The target is a ferrochelatase from Nitrososphaerota, possibly a single domain of the protein. The site is largely helical. One stretch of it runs through hydrophobic and small polar residues, while another combines arginines, hydrophobic side chains and a short, glycine-containing turn.

Target sequence: MLPKNGYHYDRLKSSLERALSVLGDSSKQNLLLYLTTHGISFEEGQCSVAEIENALRRVFGSGSTIITDRMHRELQSIPE

The binder is an antibody Fv with heavy (HC) and light (LC) variable domains, each numbered sequentially. Residues without a chain label belong to the target.

Starting antibody: VH: EVKLVESEGGLVQPGSSMKFSCTASGFTFSDYFMAWVRQVPGKGLEWVANINPSGRDADYLDSLKSRFIISRDNAKNILYLQMSSLKSEDTATYYCARIELPFVFDYWGQGTTLTVSS VL: DIVMTQSQKFMSTSVGDRVSVTCKASQNVLNFVAWYQQKPGQSPKALIYSASNRLSGVPDRFTGSGSGTDFTLTINNVQSEDLAYFCQQHFGGRFTFGGGTKLEIK

Predicted starting complex, target first:
């Protein structure tokens, strides 16, 4: 098992969740469910940052950068 | 008091080009996604394009992507729409709009009318 | 393209009534739906975002509901003005609007 995204899945998921908070809780939960039902798995490090970003761009187009920029900042701020 | 003011519209012939501007005030323009939305009289609204805060990334209605360019000047607080190869079906009232998260057009300009007619 | 269908183009009502305006998406758009009001000769005004959240300053007589493909704007205590209501989705990087529903006040 390898966390090849440079982060354990729990750090990646929590960083995404904090980034999604800009949308409000209801929209965040709907989007998380959508991602998991459309091939994004947060278990065992089975997803990458790139896969999440591609999925968000499919949903929001250029608007996805608000979320992905926040997610990147969250990932960088979490110590090893 | 968010304010969005579109430039004056006009009557042009098919094949012409035209550029609309929208002057923004009352908010930090460079923090917001901005959009153009158009409306044919008696019809519903049609989204034309949107642009991210930096101006580097844009989405377009697919049928307009080859002819319309959205851009912004954050130093001057101006949103632009460059329209080329205009057709009669582009006749509409064009609105400048601000996008608030999660993705609603929360403020609109008064609209400016483009008529494309031979 | 995600099509937003407002099957009722006109609805007859009276001042004080409760009216429900419906909107159906051609595919699942989660809760990313907004509602707008437009008075004749004026630009649209946003009422609801994320299916059910009112924008600041919007009276609580406007209520949004729904998720997935079926969305409703409920208007309590209808006022005496001729108004049109539009739904809008943002999913797949695109915005599309319903064709609108105009209230005809008796």
């Amino acid at each position: 098992m390898l966390p090849k995204n440079g982060y354990h899945y729990d750090r990646l998921k929590s960083s995404l969740e904090r980034a999604l908070s800009v949308l409000g809780d209801s929209s965040k939960q709907n989007l998380l469910l959508y991602l998991t039902t459309h091939g994004i798995s947060f278990e065992e490090g089975q997803c990458s940052v790139a896969e999440i970003e591609n999925a968000l761009r499919r949903v929001f187009g250029s608007g996805s950068t608000i979320i992905t920029d926040r997610m990147h900042r969250e990932l960088q701020s979490i110590p090893e | 008091e968010v304010k969005l003011v579109e430039s004056e519209g006009g009557l042009v012939q098919p094949g012409s080009s035209m550029k609309f501007s929208c002057t923004a005030s009352g908010f930090t323009f460079s923090d917001y996604f901005m959009a153009w939305v158009r409306q044919v009289p008696g019809k519903g609204l049609e989204w034309v394009a949107n642009i991210n805060p930096s101006g580097r990334d844009a989405d377009y209605l697919d049928s307009l992507k080859s002819r319309f360019i959205i851009s912004r000047d954050n130093a001057k607080n101006i949103l632009y729409l460059q329209m080329s190869s205009l057709k009669s079906e582009d006749t509409a009232t064009y609105y400048c709009a601000r996008i608030e998260l999660p993705f609603v057009f929360d403020y609109w300009g008064q609209g400016t009318t483009l008529t494309v007619s031979s | 393209d995600i099509v937003m269908t407002q099957s009722q183009k006109f609805m007859s009502t009276s001042v004080g009534d409760r009216v429900s305006v419906t909107c159906k998406a051609s595919q699942n758009v989660l809760n990313f739906v907004a509602w707008y009001q437009q008075k004749p000769g004026q630009s649209p005004k946003a009422l609801i975002y994320s299916a059910s959240n009112r924008l600041s300053g919007v009276p609580d007589r406007f209520t949004g509901s729904g998720s997935g493909t079926d969305f409703t704007l409920t208007i309590n205590n209808v006022q005496s003005e001729d108004l049109a209501y539009f739904c809008q989705q943002h999913f797949g990087g695109r915005f599309t609007f319903g064709g609108g529903t105009k209230l005809e006040i008796k």

All structures and binding effects described here are computed, and none has been tested by experiment. Each trial makes one mutation in the parent sequence, the best design up to that point, and is judged against it.

The first trial, LC Phe91Asp, decreases predicted affinity. In the parent sequence, this CDR-L3 phenylalanine packs against Tyr34 and Val59. The mutant cannot be placed with confidence, so its contacts are unknown, but a short carboxylate is probably a poor substitute for a ring between these largely nonpolar neighbors.

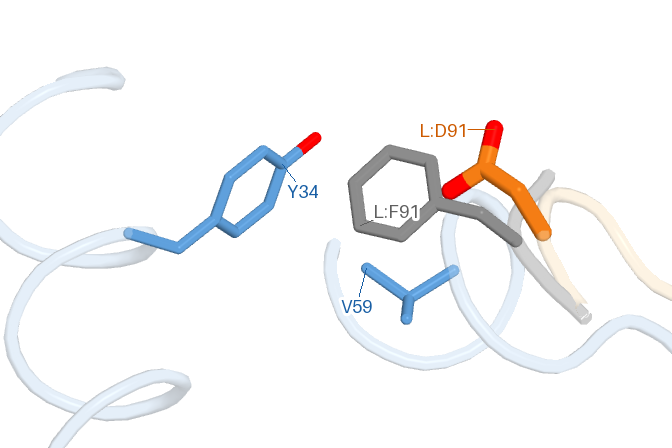
LC Phe91Asp beside Tyr34 and Val59, with the old side chain in gray, the new one in orange and target residues in blue. Here and below, any dashes link polar atoms that lie close in one sampled model; the text counts only contacts that most of the models share.

LC His90Leu, one position earlier in the loop, leaves the ranking essentially unchanged. Histidine and leucine both rest against Phe60, suggesting that an aliphatic side chain of similar size can supply this packing. The histidine stays.

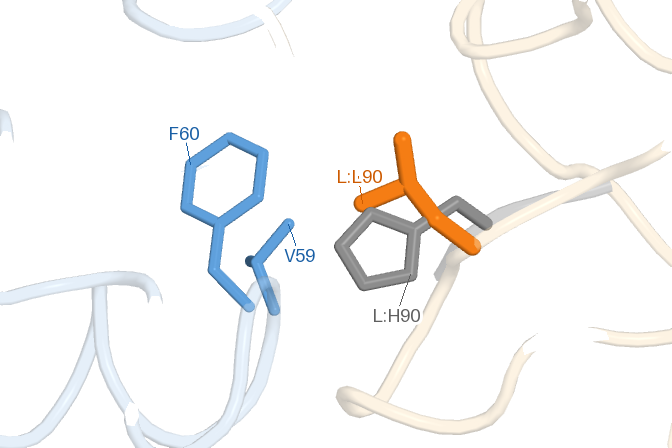
LC His90Leu near Val59 and Phe60.

With HC Asp59Asn, predicted affinity is about the same. The CDR-H2 aspartate packs on Gly61 and Ser62 and hydrogen-bonds to both the side chain and backbone of Ser62. Asparagine retains only the side-chain bond, while HC Asn50 loses its bond to Ser62 and HC Asp57 its salt bridge to Arg57. The contacts do not explain why these losses cost so little, and the mutation is not adopted.

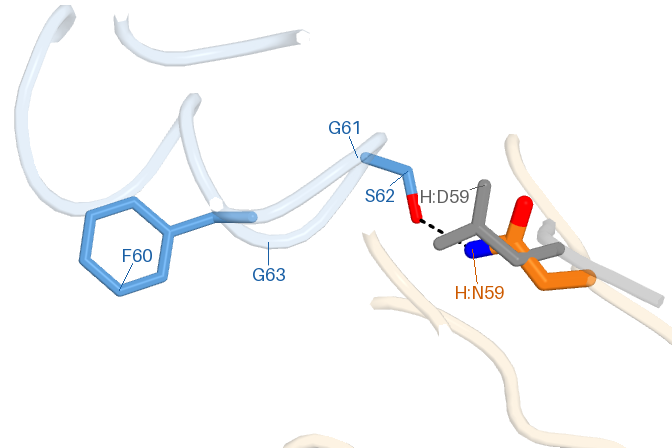
HC Asp59Asn and the target segment from Phe60 to Gly63.

HC Leu101Ile improves the modelled interface and enters the parent sequence. Both isomers pack from CDR-H3 onto Val22 and Ile66, and the new contact appears elsewhere, as a hydrogen bond from LC His90 to the Phe60 backbone. Moving the branch closer to the main chain may subtly change how the antibody sits.

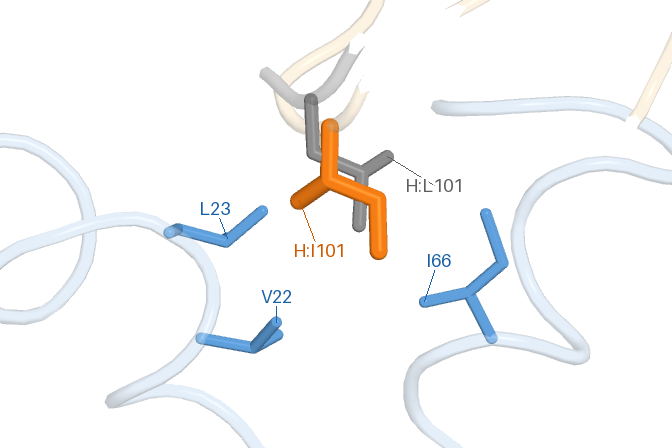
HC Leu101Ile among Val22, Leu23 and Ile66.

LC Phe91Pro brings a large predicted loss. The aromatic ring that meets Tyr34 and Val59 is removed, and modelling yields no reliable arrangement for the mutant. Like aspartate, proline lacks the reach and flat surface of phenylalanine, and it may also distort the loop backbone.

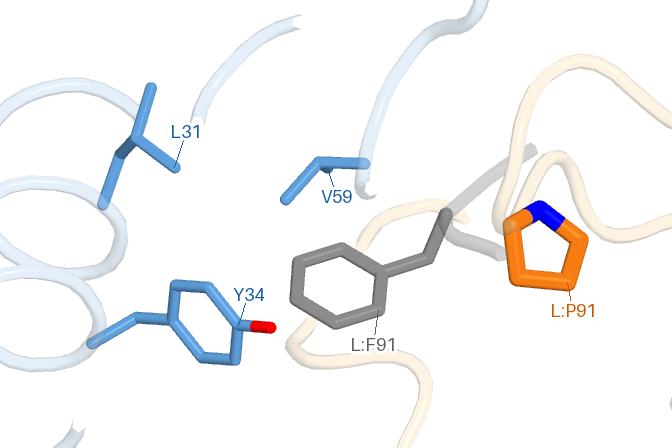
LC Phe91Pro with Leu31, Tyr34 and Val59.

The next trial, LC Arg94Thr, ranks better and is carried forward. Neither residue makes a persistent contact with the target, so direct recognition does not account for the gain. Threonine might favor a useful CDR-L3 conformation, or removing a positive charge might help near the target's arginines, but both ideas are conjecture.

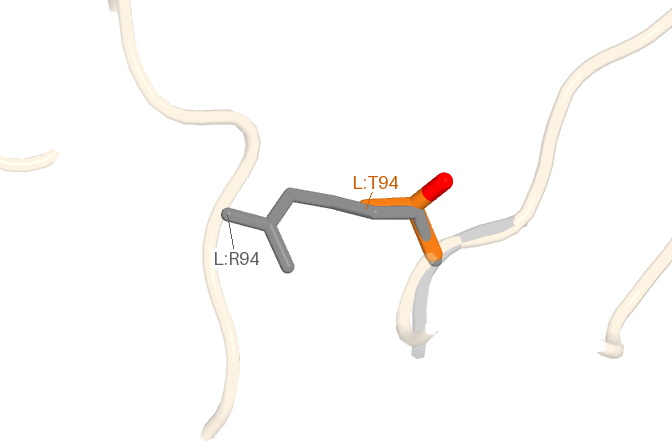
LC Arg94Thr, with no target residue close enough to be drawn.

Predicted affinity decreases with the reversion HC Ile101Leu. In the current parent sequence, isoleucine reaches Leu23 as well as Val22 and Ile66. Leucine gives up the Leu23 contact, and new packing between HC Phe103 and Ile66 apparently fails to compensate. Isoleucine is thus preferred to its isomer with either arginine or threonine at LC position 94.

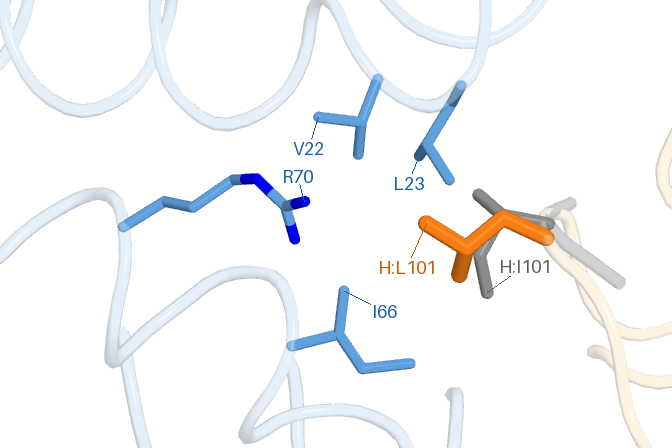
HC Ile101Leu with Val22, Leu23, Ile66 and Arg70.

In CDR-L1, LC Leu30Tyr makes the modelled interface deteriorate. Leucine lies against Asn30, Leu31 and Tyr34, whereas tyrosine keeps Asn30 and Tyr34 but trades Leu31 for Leu33. HC Phe103 again picks up Ile66. The longer, rigid side chain seems to fit this part of the helix less closely.

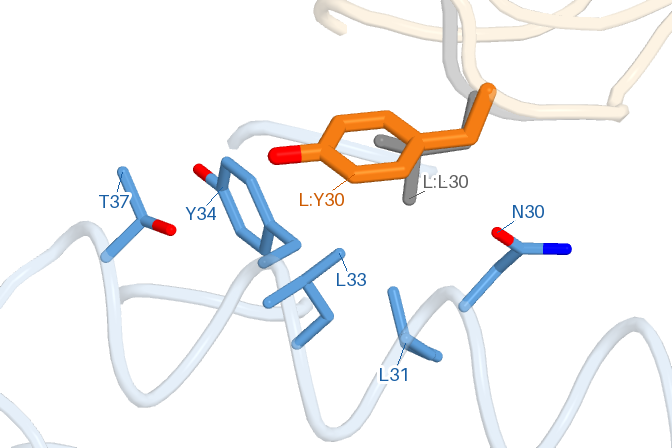
LC Leu30Tyr alongside Asn30, Leu31, Leu33, Tyr34 and Thr37.

LC His90Tyr ranks far worse. Tyrosine preserves both the packing on Phe60 and the hydrogen bond to its backbone, and HC Phe103 gains contact with Ile66, so the contacts offer no explanation. Since the smaller leucine is tolerated in an earlier parent sequence, limited room is a plausible cause.

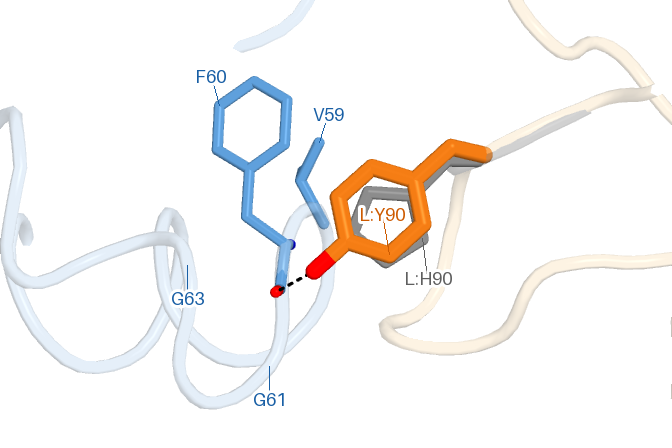
LC His90Tyr near Val59, Phe60, Gly61 and Gly63.

A large predicted loss follows HC Asp57Tyr. The aspartate forms a salt bridge with Arg57 and packs on Ser62, while the uncharged tyrosine only grazes Ser62. Farther away, HC Pro102 loses Leu23, and the hydrogen bonds from LC Asn31 to Ser26 and LC Ser50 to Ser27 disappear. Because HC Asp59Asn breaks the same salt bridge at little cost, the bulk of tyrosine and this wider disturbance may matter as much as the missing charge.

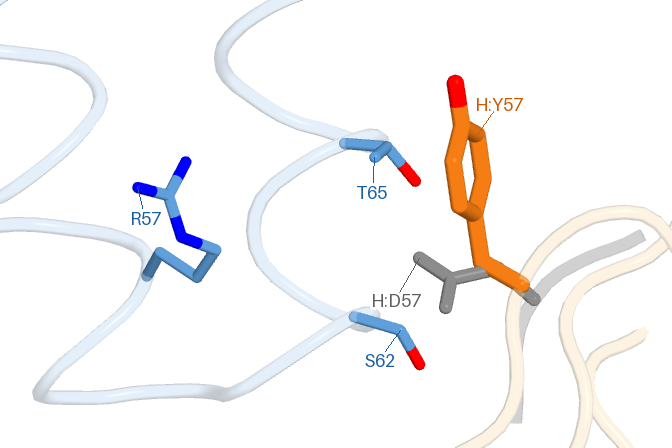
HC Asp57Tyr with Arg57, Ser62 and Thr65.

HC Phe33Leu increases predicted affinity and joins the parent sequence. The CDR-H1 phenylalanine covers Ser62, Gly63 and Ile66, and leucine keeps Gly63 and Ile66. Meanwhile, HC Asn52 comes to pack on Ser62 and HC Pro53 on Ile66. The smaller side chain appears to let the neighboring CDR-H2 loop settle against the helix.

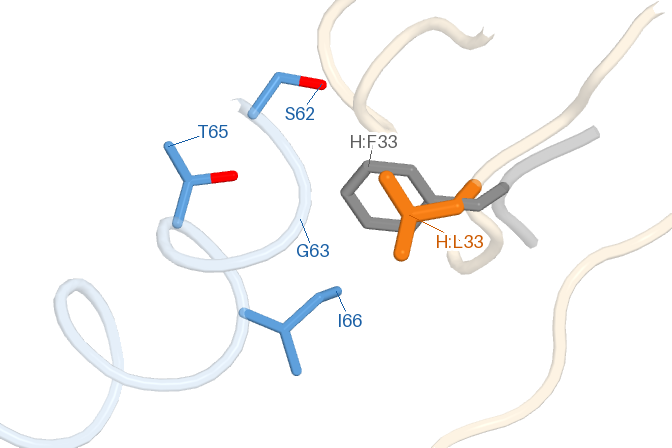
HC Phe33Leu facing Ser62, Gly63, Thr65 and Ile66.

The modelled interface deteriorates sharply with LC Phe32Glu. Phenylalanine spans Leu23, Ser27 and Phe60, linking the two stretches of the site. Glutamate hydrogen-bonds to Ser27 and still touches Phe60, but loses Leu23, which HC Phe103 now contacts. The new bond probably cannot repay the cost of removing the ring and placing a charge among hydrophobic residues.

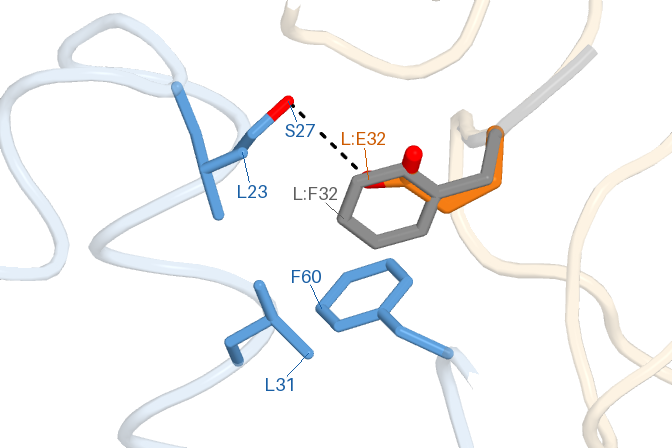
LC Phe32Glu with Leu23, Ser27, Leu31 and Phe60.

LC Phe32Val, at the same position, ranks far worse than the parent sequence. Valine loses Leu23 and Ser27 and scarcely reaches Phe60, and LC Leu30 loses its packing on Tyr34. Hydrophobicity alone therefore seems insufficient. Together, the glutamate and valine trials point to a need for a broad nonpolar surface.

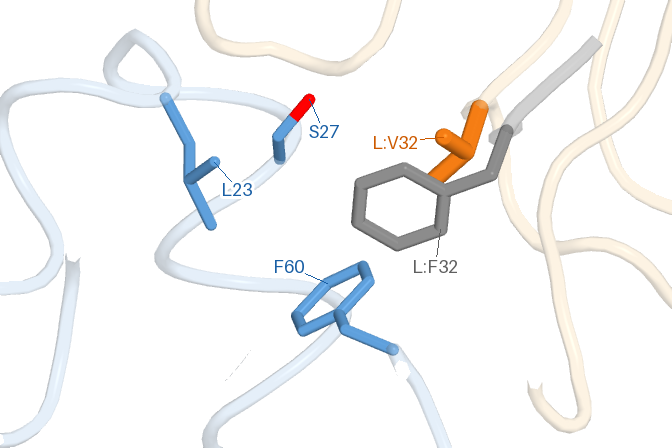
LC Phe32Val with Leu23, Ser27 and Phe60.

HC Ile101Ser produces no appreciable change in predicted affinity. Packing on Val22, Leu23 and Ile66 gives way to a hydrogen bond with the Val22 backbone. HC Phe103 takes up Leu23 and Ile66, although HC Asn52 loses Ser62 and LC Leu30 loses Leu31. The new bond and the neighboring ring may together make up for the smaller side chain. Isoleucine is retained.

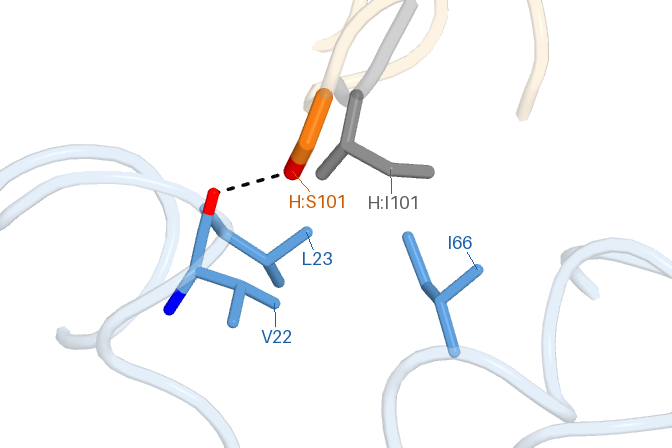
HC Ile101Ser among Val22, Leu23 and Ile66.

HC Asp31Asn ranks level with the parent sequence and is not taken up. Both side chains make only marginal contact with Ile66, consistent with a peripheral position where the charge matters little.

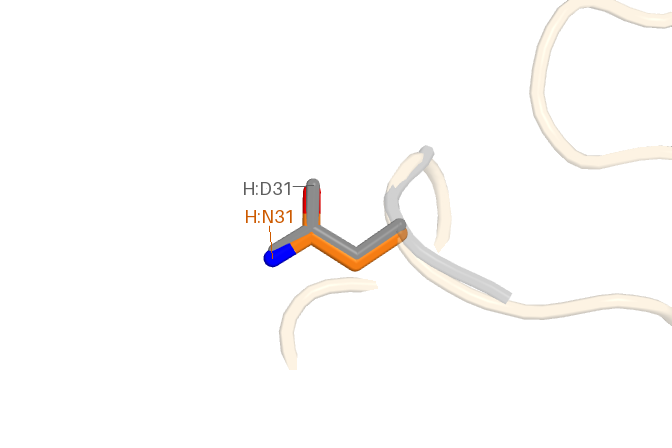
HC Asp31Asn, with no target residue near enough to be shown.

The modelled interface is neither better nor worse with LC Gly92Leu. In the current parent sequence, glycine only brushes Arg58 and Val59. The leucine forms a main-chain hydrogen bond with the Val59 backbone, while LC Leu30 loses Leu31. The added side chain makes no evident packing contact, which may explain the lack of benefit, and glycine remains.

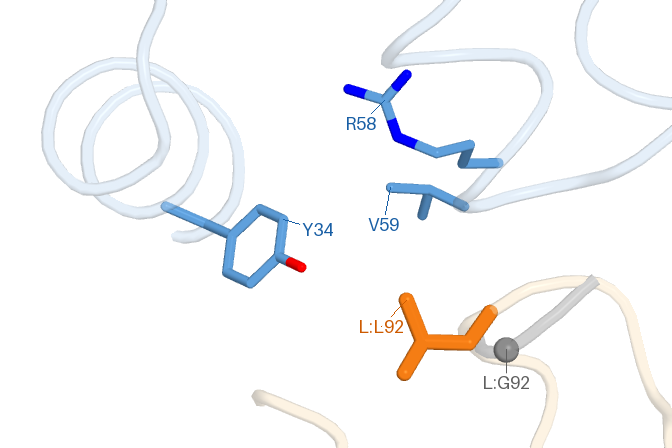
LC Gly92Leu near Tyr34, Arg58 and Val59.

The best design carries HC Phe33Leu, HC Leu101Ile and LC Arg94Thr. It ranks far better than the starting antibody, and its interface is predicted with confidence.

Final antibody: VH: EVKLVESEGGLVQPGSSMKFSCTASGFTFSDYLMAWVRQVPGKGLEWVANINPSGRDADYLDSLKSRFIISRDNAKNILYLQMSSLKSEDTATYYCARIEIPFVFDYWGQGTTLTVSS VL: DIVMTQSQKFMSTSVGDRVSVTCKASQNVLNFVAWYQQKPGQSPKALIYSASNRLSGVPDRFTGSGSGTDFTLTINNVQSEDLAYFCQQHFGGTFTFGGGTKLEIK

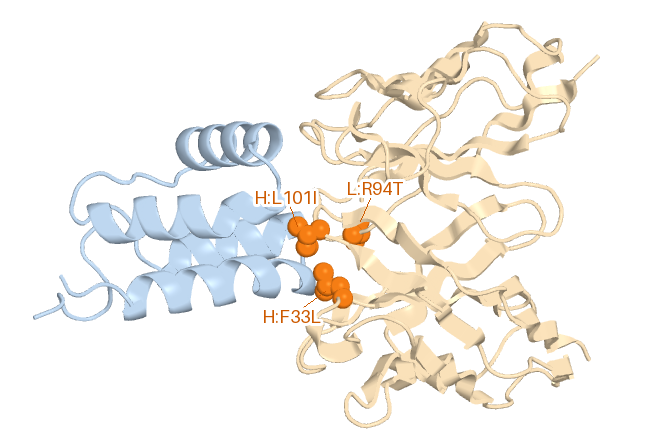
The whole final complex, with the target in pale blue, the antibody in pale orange and the side chains that differ from the start as orange spheres.

Against this target, the predictions favor a hydrophobic core with closely matched shapes. Phenylalanine is preferred at LC position 32, across Leu23, Ser27 and Phe60, and at LC position 91, against Tyr34 and Val59. Leucine does better than an aromatic residue at LC position 30, beside Leu31, and at HC position 33, over Gly63 and Ile66. HC position 101, facing Val22, Leu23 and Ile66, favors isoleucine over leucine, though a hydrogen-bonding serine does about as well. LC position 90 accepts a medium-sized histidine or leucine against Phe60. HC Pro102 and HC Phe103 complete the core in the model, but are not varied in these trials.

Around this core, the predictions favor compact polar residues in CDR-H2, with aspartate at HC position 57 facing Arg57 and aspartate or asparagine at HC position 59 facing Ser62. The main chain of LC Gly93 bonds to the backbone of Arg58 and Val59, and threonine is preferred to arginine at LC position 94 despite making no steady contact. The changes to avoid, according to the models, are small or charged replacements for LC Phe32 and LC Phe91, and tyrosine in place of LC Leu30, LC His90 or HC Asp57.